The target is an anti-anti-sigma factor from Cryptosporangium.

Target sequence: MKDEVRVDGERPEFVPHGDGPPPAAATVSVQNQGDADREAFALVTFVGEIDLGTAPALGDTVLRGTTEATAVVLDLSAVTFLDSAGVRLLDNLVHAYEGRGCVVRLVAPEHGVARFTLTLCAFRSDLVETTVSAARDSLN

Starting binder sequence: MTEEEKKEVRRRIELTKMDIATSELFPPLKIIKISKEAEDPEDEKERVEDAVQKYKISVKEHKETLKELEALLQ

Modelled complex:
Amino acid sequence: MKDEVRVDGERPEFVPHGDGPPPAAATVSVQNQGDADREAFALVTFVGEIDLGTAPALGDTVLRGTTEATAVVLDLSAVTFLDSAGVRLLDNLVHAYEGRGCVVRLVAPEHGVARFTLTLCAFRSDLVETTVSAARDSLN
Amino acid sequence: MTEEEKKEVRRRIELTKMDIATSELFPPLKIIKISKEAEDPEDEKERVEDAVQKYKISVKEHKETLKELEALLQ
Repeated sequence: MKDEVRVDGERPEFVPHGDGPPPAAATVSVQNQGDADREAFALVTFVGEIDLGTAPALGDTVLRGTTEATAVVLDLSAVTFLDSAGVRLLDNLVHAYEGRGCVVRLVAPEHGVARFTLTLCAFRSDLVETTVSAARDSLN
Repeated sequence: MTEEEKKEVRRRIELTKMDIATSELFPPLKIIKISKEAEDPEDEKERVEDAVQKYKISVKEHKETLKELEALLQ
């Protein structure tokens, strides 16, 4: 859990120093995963609200954190709000990864907030798995 | 325009149409979440007003963007 960045809603100028980090509307972290029996991948974990206020900053962070990855799992299990701007972010990420030959999958539990929005916006269901384990197993 | 540029424009058109088509759904959902999480009435009021204004501006911008993108393919 090293490459974590936090984005506070509409006010990214929060000053997290001395007093600890302020409550964040969204965070994202990137962690490399892999073992002897499975292909390595970058696990990108989103927490909180991914919406018109937070999505722009998250996109840059994710792309910088995954420049060398050949497989990426976007884990949305801890997302508490996802709107069409968040779906736009996810589509832009998928487009960027597929454009460079990187395999990408999303994790959105059934009945979760993210799954609801992805379905509403007709996001590519072929990329969406219920668990990280399932997404990992789908990587070839 | 190259074929790759045209494909990117078409992708942006589809995303913009999605934003417009869903534009009435997310403000109420955001307001409900704010009301559940707000620390006090002034915090709630500020966050609701900010969210409403931002979604309203966003919809207007998406409609203008859609017209511009469609014109590029004419």

All structures here were computed rather than measured, so every effect on binding should be read as a prediction.

## Candidate 1: E37P/E46M

With E37P/E46M in place, the binder was predicted to bind far worse than the starting design, the first incumbent. Binder E37 had sat near the like-charged target E49, while binder E46, on helix 2, had no steady contact. The candidate could not be placed reliably on the target. Proline may have disrupted helix 1, but neither change was tested alone.

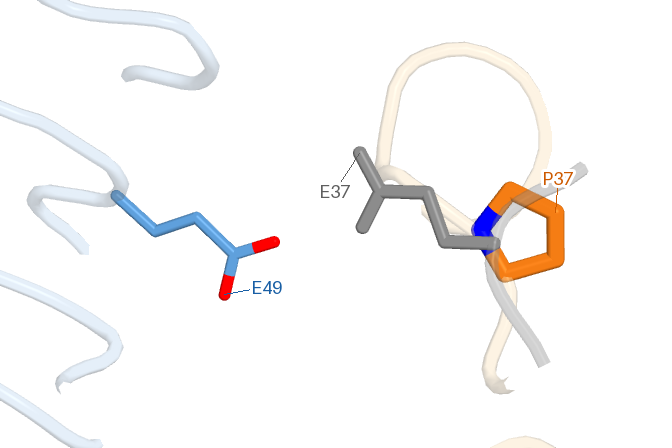
E37P near target E49, laid onto the incumbent's pose, with the old side chain gray, the new one orange and target residues blue. Dashes in these pictures mark polar contacts in a single prediction; some don't hold up in repeat predictions, and the text doesn't count them.

## Candidate 2: E8D/E37K

Predicted binding fell sharply with E8D/E37K. Binder E8 had hydrogen-bonded to target H95, which the shorter aspartate may have struggled to reach. Lysine at 37 could in principle have attracted target E49, but no dependable pose emerged to show it.

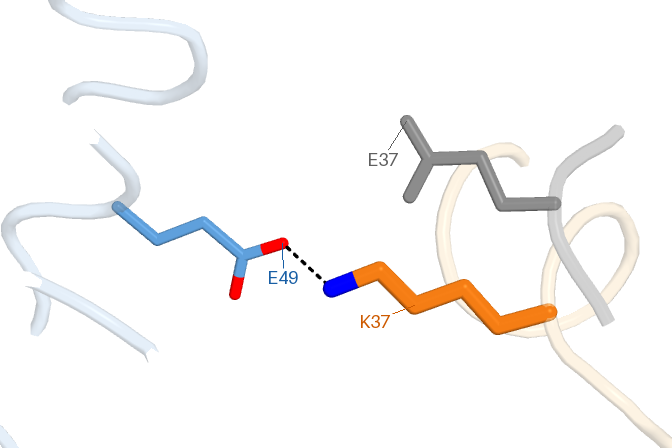
E37K beside target E49.

## Candidate 3: F26H/E37N

Had F26H/E37N been adopted, the expected hold on the target would have been much weaker. Binder F26 had packed against target D83, S84, T117 and L120, and the candidate's placement was uncertain. Histidine, smaller and more polar, may have filled that site poorly, though a contribution from E37N could not be excluded.

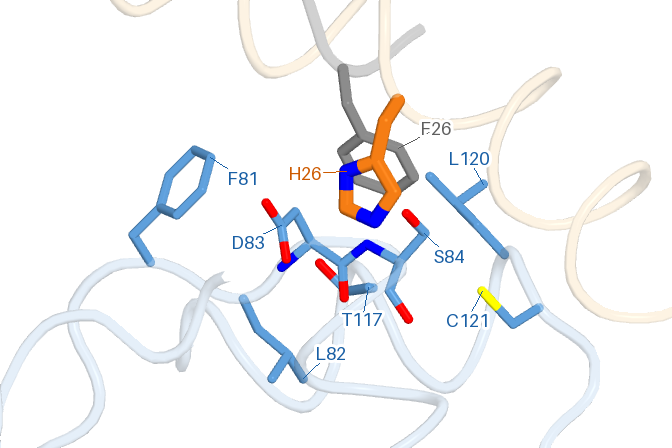
F26H among target F81, L82, D83, S84, T117, L120 and C121.

## Candidate 4: D19E

D19E strongly destabilized the modelled complex. Binder D19, on helix 1, had formed a hydrogen bond with target S84 and a salt bridge with target R88. Glutamate kept the bridge and packed against both residues, but lost the hydrogen bond.

The binder shifted: its M18 gained target F123 and its T22 gained target D83 and S84, while its M18 and F26 left S84 and its E8 lost the bond to target H95. The longer acid apparently kept its charge partner at the expense of the surrounding fit.

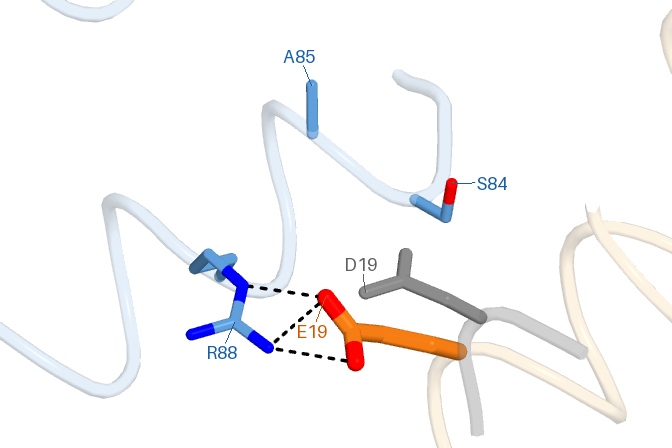
D19E with target S84, A85 and R88.

## Candidate 5: K33E

Carrying K33E, the binder was predicted to bind far worse. Binder K33 had lain against target E49, T80 and F81, forming a salt bridge with E49. The variant had no reliable pose, plausibly because glutamate turned that attraction into repulsion.

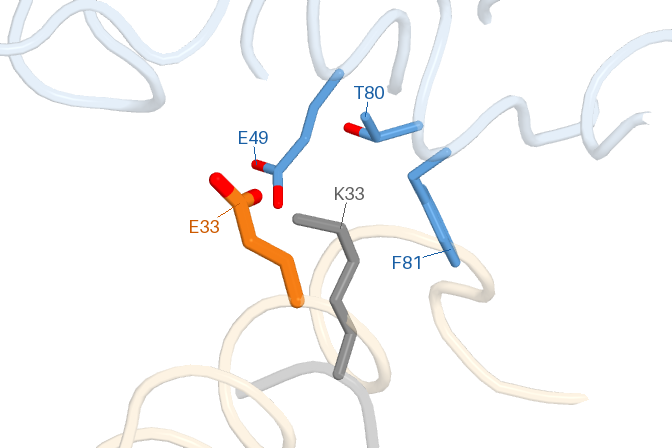
K33E laid onto the incumbent's pose, near target E49, T80 and F81.

## Candidate 6: K33G

For K33G, computed binding dropped steeply, and the binder again lacked a trustworthy placement. Glycine introduced no repulsion, but it removed the side chain that had reached target E49, T80 and F81, and it tends to loosen helices. Together, the two substitutions suggested that lysine's charge and reach were useful in themselves.

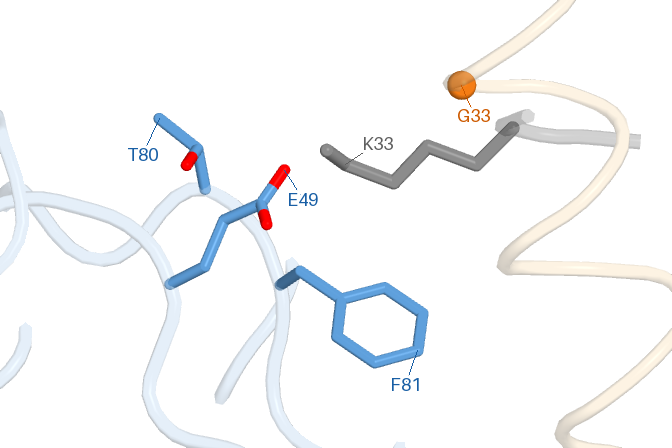
K33G near target E49, T80 and F81.

## Candidate 7: Y55L

With Y55L, the target was predicted to be held much more weakly. Binder Y55, on helix 2, had packed against target L52 and D83 and hydrogen-bonded to D83. Leucine offered hydrophobic bulk without the ring or hydroxyl, which may explain why no convincing pose was found.

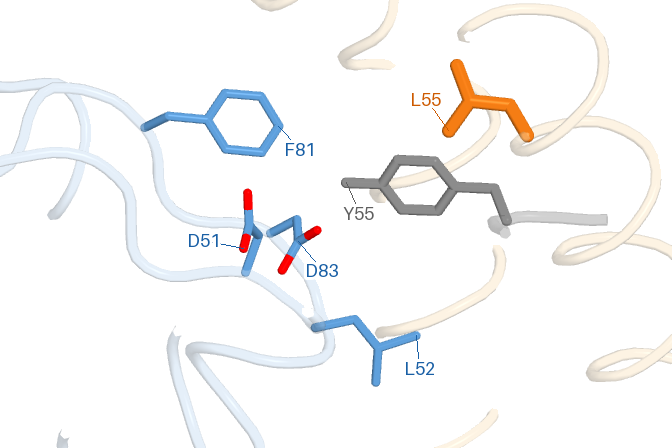
Y55L near target D51, L52, F81 and D83.

## Candidate 8: Y55H

Y55H left the predicted complex far less stable, with the binder's position unresolved. Histidine has a ring and can form hydrogen bonds, but is shorter than tyrosine. Both results at 55 suggested that spanning target L52 and D83 in this pose depended on tyrosine's size and polar tip.

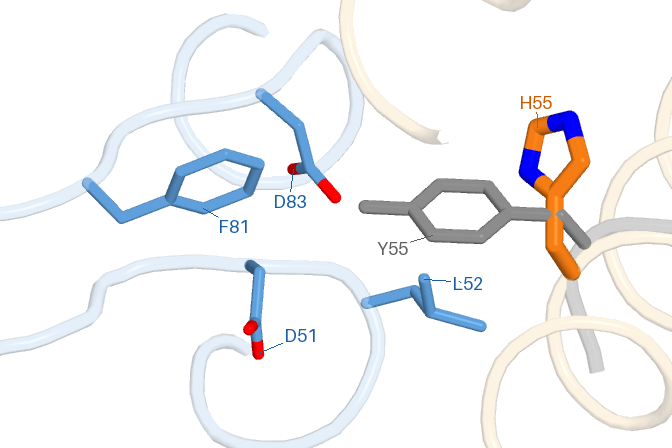
Y55H laid onto the incumbent's pose, near target D51, L52, F81 and D83.

## Candidate 9: R11Y/K30Y

With R11Y/K30Y in place, modelled binding was far worse. Binder R11 had made a salt bridge to target D91, hydrogen-bonded to N92 and rested on H95. Binder K30 had paired with target E49 and D51 and packed against F81. No reliable pose remained. Both changes removed a positive charge facing target acids, so either could have been responsible.

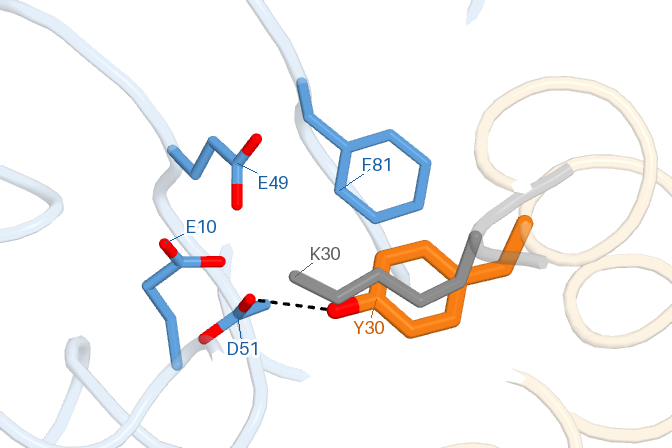
K30Y with target E10, E49, D51 and F81.

## Candidate 10: L25K

Predicted binding went down sharply with L25K. Binder L25 had made a hydrophobic contact with target L120, and the lysine variant could not be positioned with confidence. A charged group was probably a poor partner for that nonpolar surface.

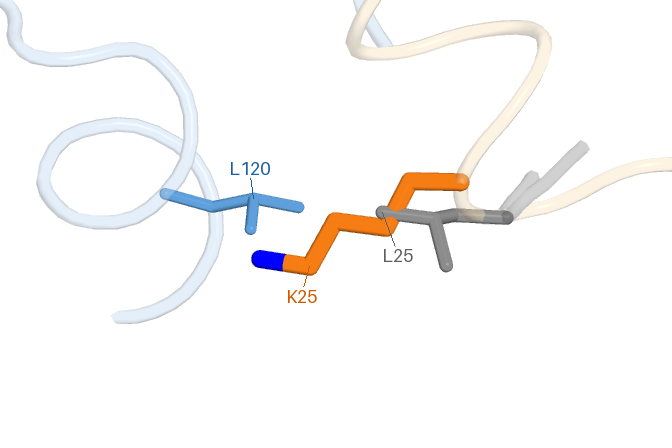
L25K laid onto the incumbent's pose, beside target L120.

## Candidate 11: D19E/E46A

Adopting D19E/E46A would have greatly weakened the predicted hold on the target. Binder E19 again kept the salt bridge to target R88 but lacked the hydrogen bond to S84, while binder position 46 had no steady contact before or after.

The pose moved much as with D19E alone, and binder R11 also traded its hydrogen bond to target N92 for one to H95. D19E was the likely cause, and E46A did not rescue it.

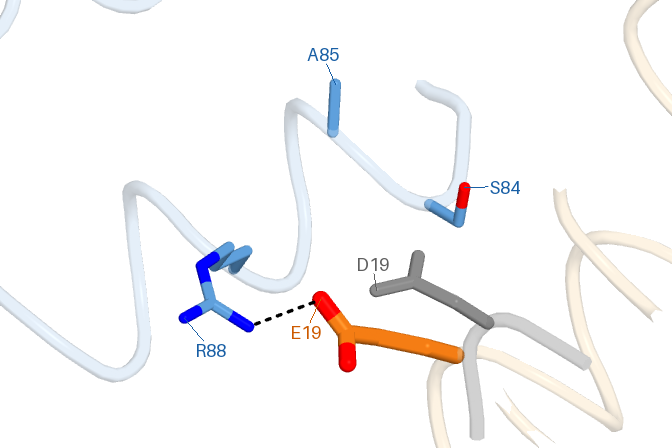
D19E with target S84, A85 and R88.

## Candidate 12: E8Y/L15I

E8Y/L15I severely destabilized the computed complex. Binder E8 had bonded to target H95, and binder L15 had packed along target R88 and D91. A bulky ring at 8, or a side chain branched near the backbone at 15, could have spoiled this helix-to-helix fit. With no dependable pose, the effects could not be separated.

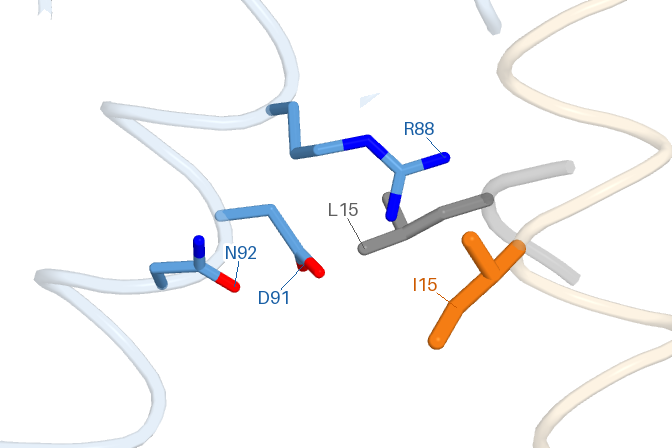
L15I near target R88, D91 and N92.

## Candidate 13: I32E

With I32E in place, the binder was predicted to bind better, and this candidate became the incumbent. Neither residue at this helix 1 position touched the target steadily, so the contacts did not explain the gain. Glutamate may have suited the binder's own helix or surface better.

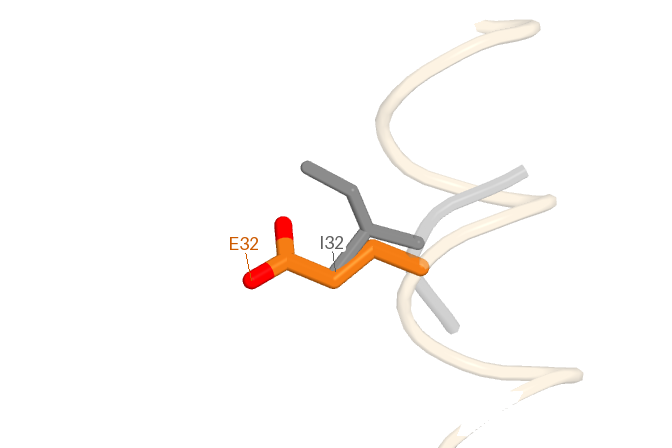
I32E, with no target residue close enough to be drawn.

## Candidate 14: R11L/E39Q

Adding R11L/E39Q sent predicted binding far below the incumbent's and left the pose uncertain. Leucine could not reproduce binder R11's polar bonds to target D91 and N92. Binder E39 lay in a loop without steady target contact, making R11L the likelier cause, although it was not isolated.

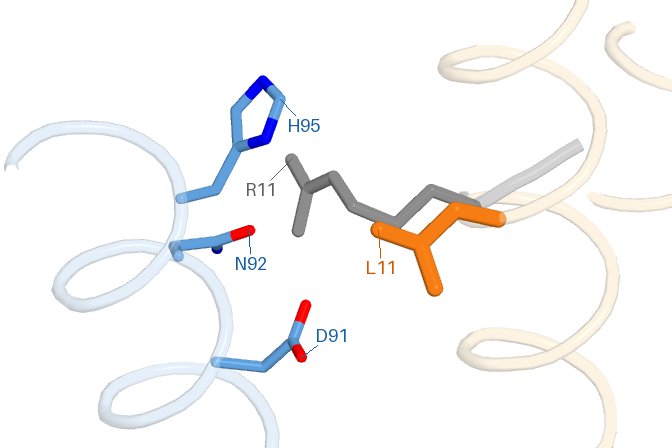
R11L laid onto the incumbent's pose, near target D91, N92 and H95.

## Candidate 15: K54S

With K54S, the target was expected to be held about as tightly, and the incumbent stayed. Binder K54, on helix 2, had packed against target L52, which serine only grazed. Binder F26 also lost its contact with target L120. These losses appeared tolerable in this setting.

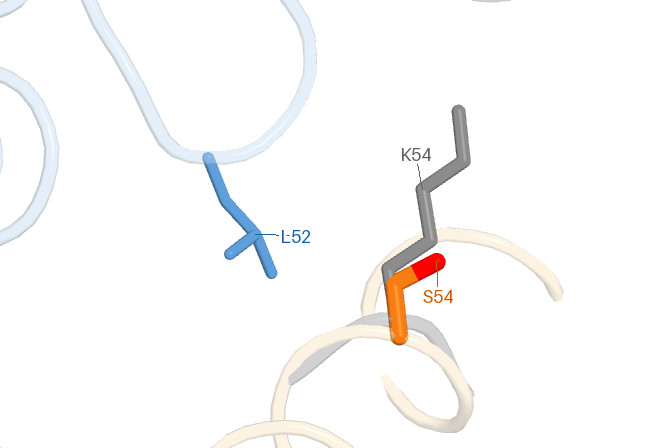
K54S beside target L52.

## Candidate 16: D19L/T65S

D19L/T65S stabilized the modelled complex, and both changes were carried forward alongside I32E. Binder L19 gave up aspartate's polar bonds and packed against target S84, V87, R88 and C121. Binder position 65, on helix 2, had no steady contact in either form.

The pose shifted. Binder R11 left target N92 and H95 to lie against the like-charged R124, binder E8 approached the like-charged target E98, and binder L15 lost target R88. Leucine's reach into a nonpolar patch, which neither acid had engaged, plausibly outweighed those costs, though T65S may have contributed.

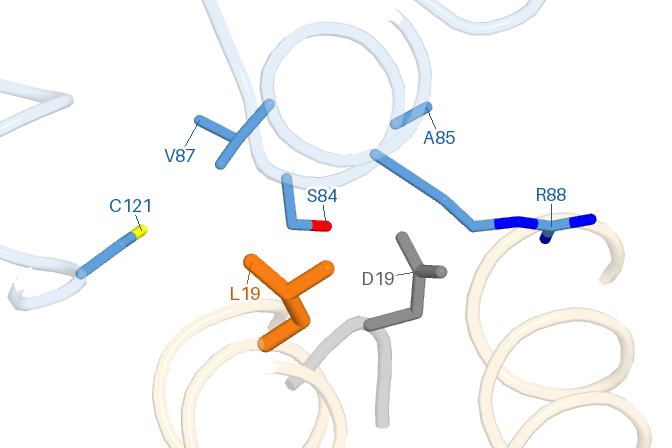
D19L among target S84, A85, V87, R88 and C121.

## The resulting design

The best design carried D19L/I32E/T65S. It had a confidently modelled interface and was predicted to bind far better than the start.

Final binder sequence: MTEEEKKEVRRRIELTKMLIATSELFPPLKIEKISKEAEDPEDEKERVEDAVQKYKISVKEHKESLKELEALLQ

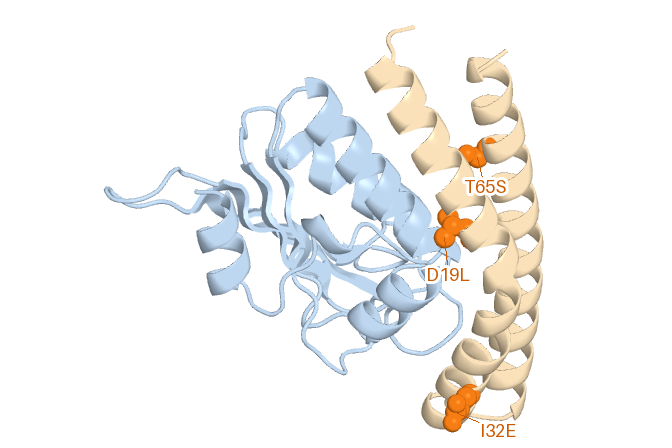
The final complex, with the target pale blue, the binder pale orange and side chains that differ from the start as orange spheres.

## What the target favored

The predictions favored a nonpolar middle on binder helix 1, with L15, M18, L19, L25 and F26 covering target V87, T117, L120, C121 and F123. Leucine was the preferred residue tried at 19. In the final pose, binder S23 and H62 hydrogen-bonded to target S84 and binder E61 paired with target R88, supplying the polar partners that D19 had once provided.

Long, positive side chains flanked this middle. Binder K30 and K33 met the target's acidic E49/D51 patch and packed against F81. At the other end, binder R11 and R12 paired with target D91, while binder E8 bonded to target H95. The evidence was clearest for K33, since K30 and R11 were changed only in pairs and R12 was never tested.

On helix 2, position 54 tolerated serine. Position 55 favored tyrosine in the starting pose, although it was not among the final contacts.

The predictions argued against glutamate at 19, lysine at 25, glutamate or glycine at 33, and leucine or histidine at 55. Binder E37 remained close to target E49, but it was only ever replaced alongside another change, so the value of relieving that repulsion stayed unknown.